Substitutions in a minibinder against a Streptomyces PqqD family chaperone

The target was a lasso peptide biosynthesis chaperone of the PqqD family, from Streptomyces.

Target sequence: MSLRMRGDVALCETEDALVLLDERTGRYFQVNRTGALILKELMAGSSVERVAANLARTYPVTLEEASHDVKRLLDQLTEEALVVS

Starting binder sequence: SNLLLKEKSGGKKVKISEIEELKKKALEVLKEEGVLSPELEKRLKEFVKEVIRKVDEEGKRWTKDSVKVRIVAFMKQEGIPQKVVEEYQKVVDQ

This is the structural model for those sequences.
């Protein structure tokens, strides 16, 4: 199952960041470089485990740290109501 | 370890006059850079009307920065060259 943003969440790449704008409320959020990679891969349909493995190959982090980051981003997106449940 | 997602929309609610100013500056920049067509101008004006409606109805946390971000997103969606978008950002960040 791929991650899906709500239809009224706009994604916009700015000079230094990926930005998620909640058009219903006007709240906006910056996503760091690691978070942007995670988000793109989850939206493409990769599992949490596959995304974590890719992070651990790409960056100097352990698989455990990468897995924690992926789950943390999912929790944050859910907590802010930016994704479809 | 680093924050992956950080909310940036702090501050006071945007005023309608501030939205109109952001629109005016967008039109000026697009015209000066030679990329403002009648069709684009119409779409931008219609887009800003929708933003104002959202702020009036449900957008209690819309700030000037939120509107700026949304206008930048509109410009990118319309295919406006990055250089022109950056010029807009400079003008509204002064």

All structures and effects on binding described here came from computation, and none was measured experimentally.

(1) The starting design served as the baseline for L4Q. In a binder loop, L4 made a backbone hydrogen bond with target N32 and packed against target T34, D69 and L73. Predicted affinity was essentially unchanged, and the substitution was not kept. Glutamine lost these interactions and only grazed target Q30, V31, N32, R72 and Q76, while binder E7 no longer lay near the like-charged target E80. The contacts did not clearly explain why the loss cost so little.

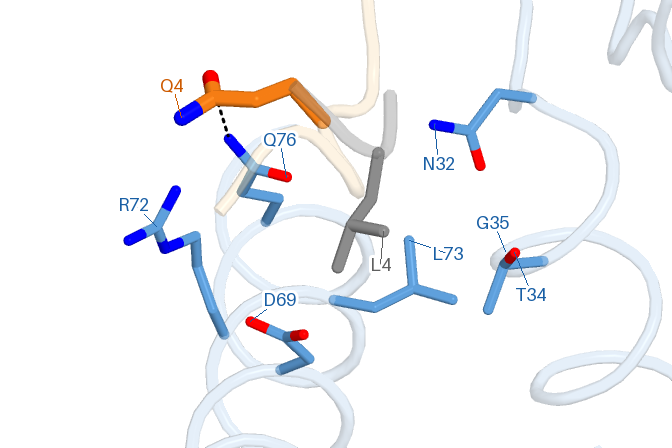
L4Q beside target N32, T34, D69 and L73, with the old side chain in gray, the new one in orange and target residues in blue. Each close-up shows one of several predicted models, with close polar atoms joined by dashes; some don't hold up in repeat predictions, and the text doesn't count them.

(2) Two loop substitutions, N2T and S9N, were made together. Binder N2 had only brushed target N32 and R72, whereas S9 rested against target R27 and Y28 and hydrogen-bonded to the Y28 backbone. The predicted effect was neutral, and the baseline stood. T2 formed a hydrogen bond from its backbone to target R72, and N9 kept the serine's contacts while adding a bond to the target G26 backbone. These bonds may have done little more than replace bonds to water.

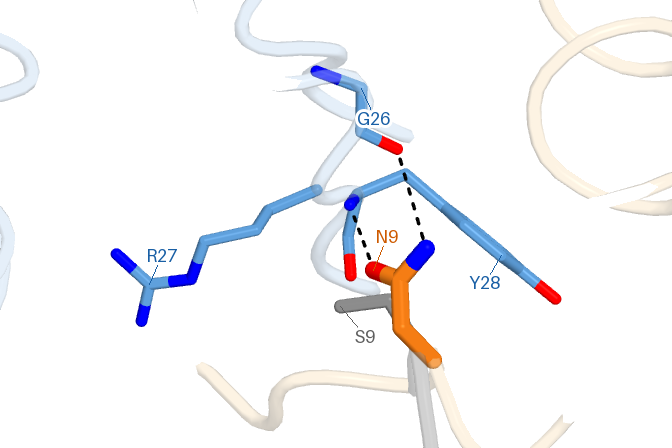
S9N with target G26, R27 and Y28.

(3) S1E altered the binder's first residue, which had marginal contact with target D69 and R72. The variant was predicted to bind about as well as the baseline and was set aside. Glutamate found no stable partner on the target, suggesting that this terminal side chain contributed little.

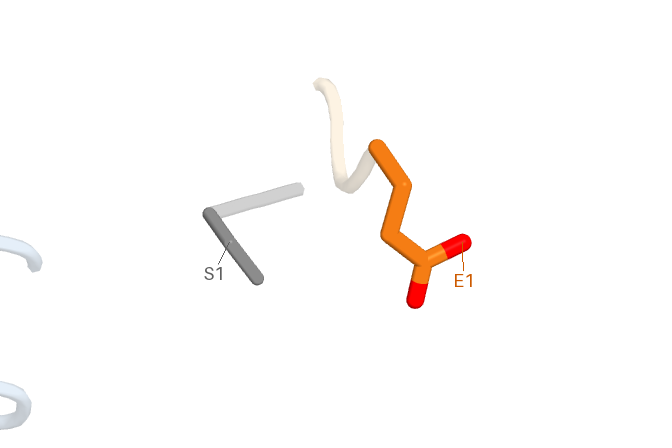
S1E, with the old binder overlaid on the new pose and no target residue near enough to draw.

(4) K76Q replaced a lysine in binder helix 3 that lay against target C12 and hydrogen-bonded to the backbone of target E13. Predicted affinity rose, and the variant became the baseline. Glutamine preserved the hydrogen bond and packed against E13 in place of C12, while binder S9 lost its packing with target Y28. A neutral amide may have satisfied this backbone site at a lower cost of shedding water than a charged lysine.

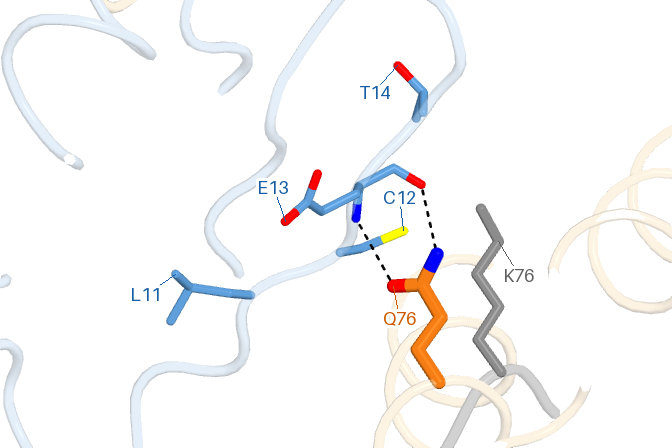
K76Q with target L11, C12, E13 and T14.

(5) D65A removed a carboxylate from helix 3, where the aspartate rested against target Y28. There was no appreciable change in predicted binding, so D65 was retained. Alanine also packed against Y28, which implied that the contact needed only the part of the residue nearest the backbone.

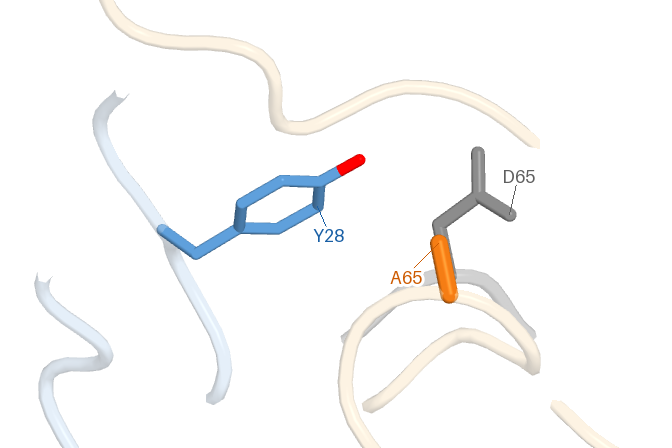
D65A next to target Y28.

(6) K6Q in strand 1 was combined with S66F in helix 3. Binder K6 had paired with target Q30 through a backbone hydrogen bond, and S66 had bonded to the backbone of target G26. The predicted effect was strongly positive, and both substitutions entered the baseline. Q6 kept the same backbone pairing, whereas F66 exchanged the serine's bond for packing across target L21, D22, E23, G26, R27 and Y28. The neighboring binder loop also adjusted: W62 gained a bond to the target E23 backbone and left target L21, and K60 and R61 lost contacts with target R24 and T25, respectively. Burial of the aromatic ring against this target turn was the likeliest source of the gain, although the variant did not separate the two substitutions.

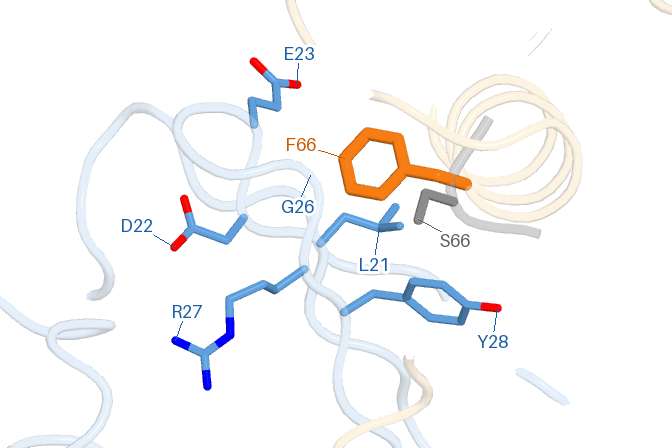
S66F among target L21, D22, E23, G26, R27 and Y28.

(7) V69Y changed a residue one helical turn beyond F66, where valine contacted target C12, V19 and L21. The substitution was predicted to improve binding and was carried forward. Tyrosine held those contacts and extended to target T14 and Y28, and binder D65 regained packing against Y28. The larger side chain probably covered this mostly nonpolar face of the target's strands more completely.

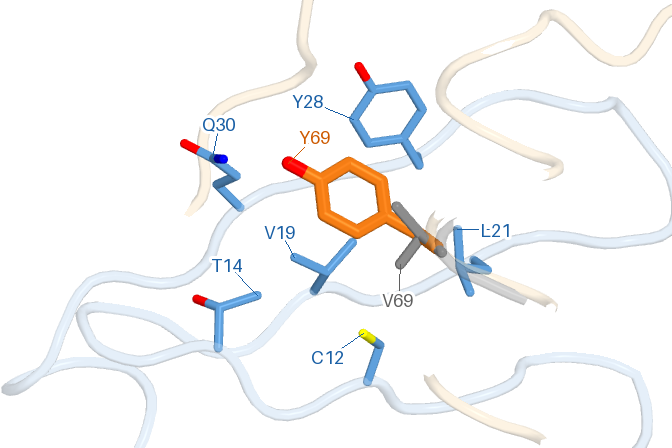
V69Y with target C12, T14, V19, L21 and Y28.

(8) R61E reversed the charge of a binder loop residue that by now only skimmed target G26. Predicted affinity held steady, and arginine stayed. Glutamate made the same faint contact, so the position was probably too peripheral for its charge to matter.

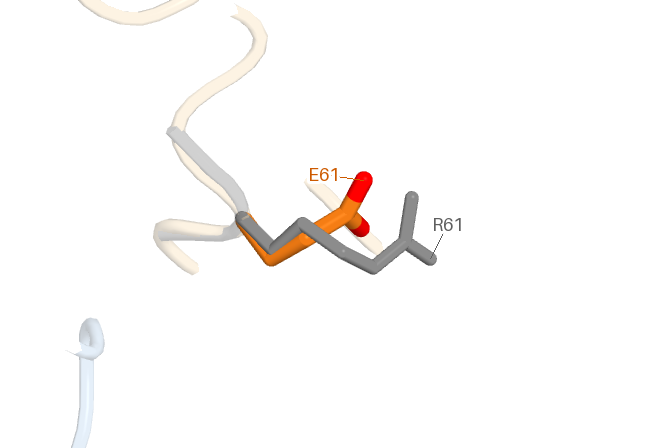
R61E, with no target residue close enough to be shown.

(9) E86N replaced a glutamate in binder helix 4 that sat near the similarly charged target E15. The variant was predicted to bind much like the baseline and was not adopted. Asparagine removed the like-charge pairing, hydrogen-bonded to E15 and packed against it. Solvent may already have screened the repulsion, leaving little to gain.

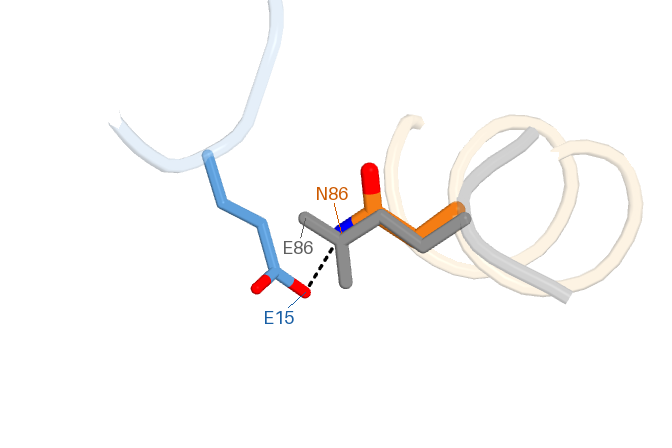
E86N beside target E15.

(10) K54R exchanged one basic residue for another in helix 2, where lysine formed a salt bridge with target E23. The predicted effect was negligible, and K54 remained. Arginine made the same salt bridge, and its larger charged group apparently offered nothing further.

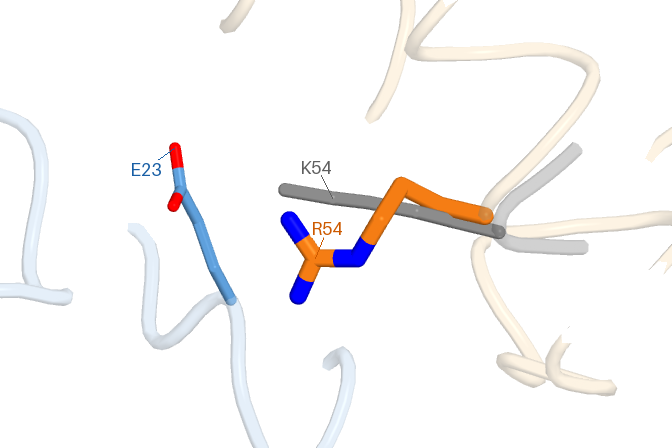
K54R beside target E23.

(11) Y69A replaced the binder tyrosine that lay across target C12, T14, V19, L21 and Y28. Predicted affinity fell, and the baseline kept Y69. Alanine reached only C12 and L21. Together with the valine comparison, this suggested that a small side chain left too much of the nonpolar patch uncovered.

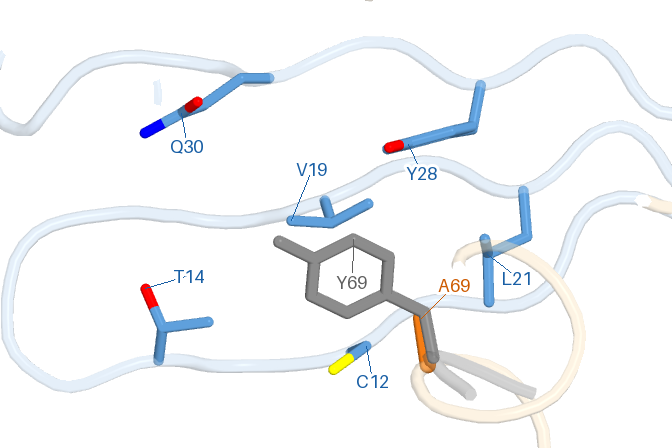
Y69A with target C12, T14, V19, L21 and Y28.

(12) E86R put a positive charge where the binder's glutamate had neighbored target E15. Binding was predicted to be about the same, and the substitution was dropped. Arginine made only glancing contact with E15 and formed no salt bridge, so an opposite charge alone seemed insufficient to secure a pairing here.

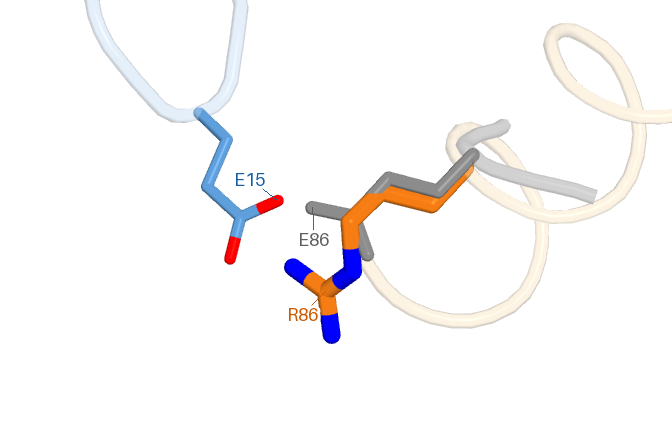
E86R beside target E15.

(13) K54R and E86N were next applied together, replacing the lysine that bridged to target E23 and the glutamate near target E15. As with each alone, predicted affinity hardly moved, and the baseline was unchanged. N86 again hydrogen-bonded to and packed against E15, but R54 now scarcely reached E23. Neither site appeared sensitive to these changes.

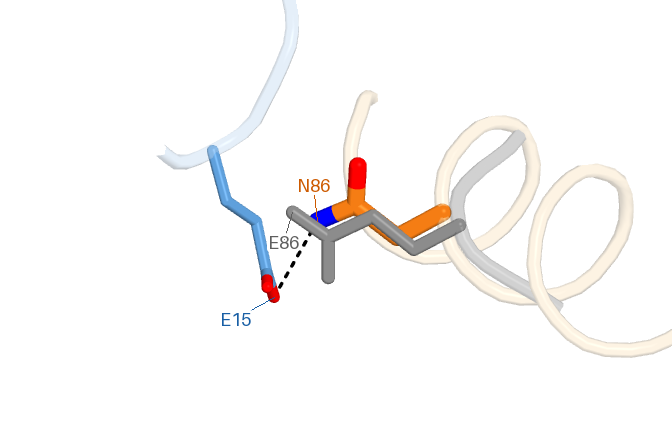
E86N in the double variant, with target E15.

(14) A73M and Q76H were introduced together in helix 3. Binder A73 had sat against target C12, while binder Q76 packed against target E13 and bonded to its backbone. The pair was predicted to impair binding and was rejected. Methionine spread over target A10, L11 and C12, and histidine kept the hydrogen bond but lost the packing with E13. Elsewhere, binder D65 gained a hydrogen bond to target Y28 and binder E86 packed against target E15, but binder K54 lost its salt bridge to target E23 and binder R70 its contact with target A10. Methionine may have displaced the helix, or histidine may have fitted less well; the two effects could not be separated.

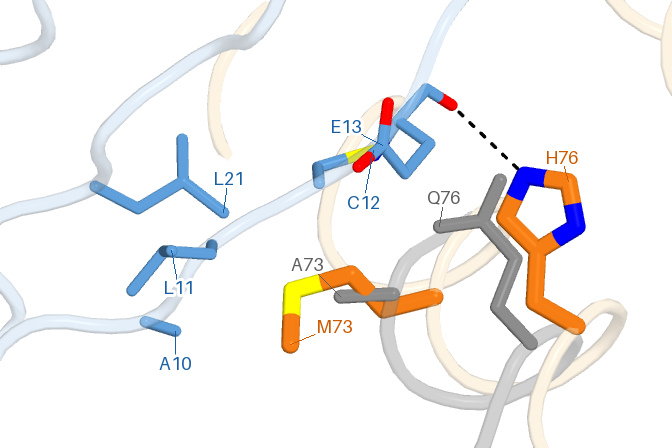
A73M and Q76H with target A10, L11, C12, E13 and L21.

(15) Y69I placed an aliphatic side chain where the binder's tyrosine contacted target C12, T14, V19, L21 and Y28. The variant was predicted to bind comparably, and tyrosine was retained. Isoleucine kept all these partners except T14, while binder R70 lost its packing against L21. Because isoleucine and tyrosine both reached Y28, whereas valine and alanine did not in the presence of F66, sufficient nonpolar reach seemed more important than aromaticity.

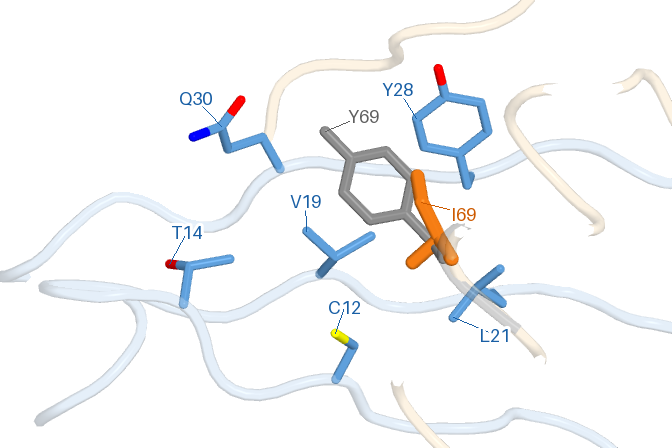
Y69I with target C12, T14, V19, L21 and Y28.

(16) Q82N shortened a side chain in helix 4 that had only slight contact with target E13. The predicted effect was neutral, and Q82 stayed in the baseline. Asparagine had no persistent target contact, consistent with a position at the margin of the interface.

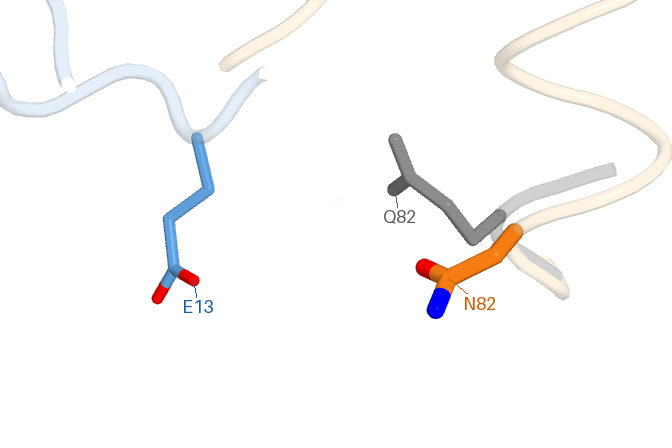
Q82N near target E13.

(17) F66R replaced the binder ring that rested on target L21, D22, E23, G26, R27 and Y28. Predicted affinity fell sharply, and F66 was kept. Arginine still packed against L21 and Y28, hydrogen-bonded to the backbones of D22 and G26, and formed a salt bridge with E23. However, binder K54 lost its own bridge to E23, and binder W62 lost both its hydrogen bond and its packing with that residue. The new polar bonds probably failed to repay the loss of aromatic packing, the partial burial of a charge and the displacement of existing partners.

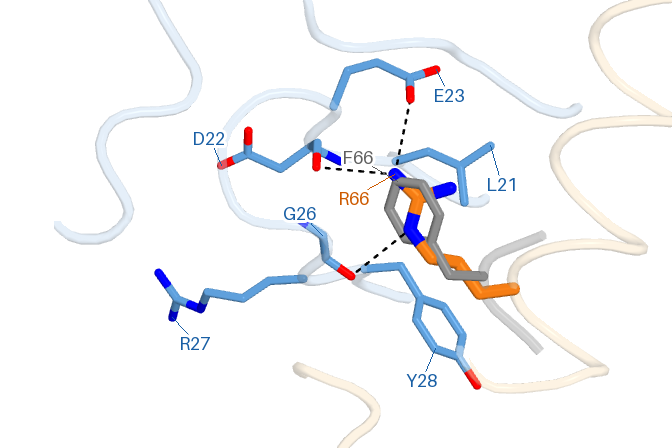
F66R among target L21, D22, E23, G26, R27 and Y28.

The best design overall was variant 7, which carried K6Q, S66F, V69Y and K76Q. It was predicted to bind far better than the starting design, and its interface was modelled with confidence.

Final binder sequence: SNLLLQEKSGGKKVKISEIEELKKKALEVLKEEGVLSPELEKRLKEFVKEVIRKVDEEGKRWTKDFVKYRIVAFMQQEGIPQKVVEEYQKVVDQ

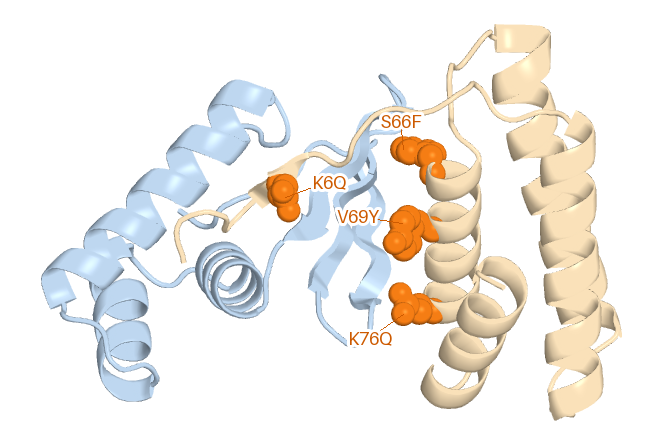
The whole final complex, with the target in pale blue, the binder in pale orange and side chains that differ from the start as orange spheres.

Taken together, the predictions favored a binder that engaged this target along two segments. Near the binder's N terminus, L4, Q6 and K8 paired through their backbones with target N32, Q30 and Y28. Binder L5 packed against target F29, Q76 and L77, and binder E7 formed a salt bridge with target R27. Substitutions confined to this segment were neutral, although positions 5, 7 and 8 were not varied.

The clearest preferences lay in binder helix 3. The predictions favored phenylalanine at position 66, against the target turn between L21 and Y28, and a substantial, largely nonpolar residue such as tyrosine or isoleucine at position 69, over target C12, V19, L21 and Y28. At position 76 they preferred glutamine to lysine beside the target E13 backbone. Binder K54, W62 and R70 surrounded target E23 in the best design.

The changes to avoid were arginine at binder position 66, a small residue at 69, and methionine at 73 combined with histidine at 76. Altering charges or polar contacts at peripheral positions such as 1, 9, 61, 82 and 86 made little predicted difference. Overall, the predictions favored well-fitted nonpolar coverage around target L21 and Y28 over additional hydrogen bonds and salt bridges.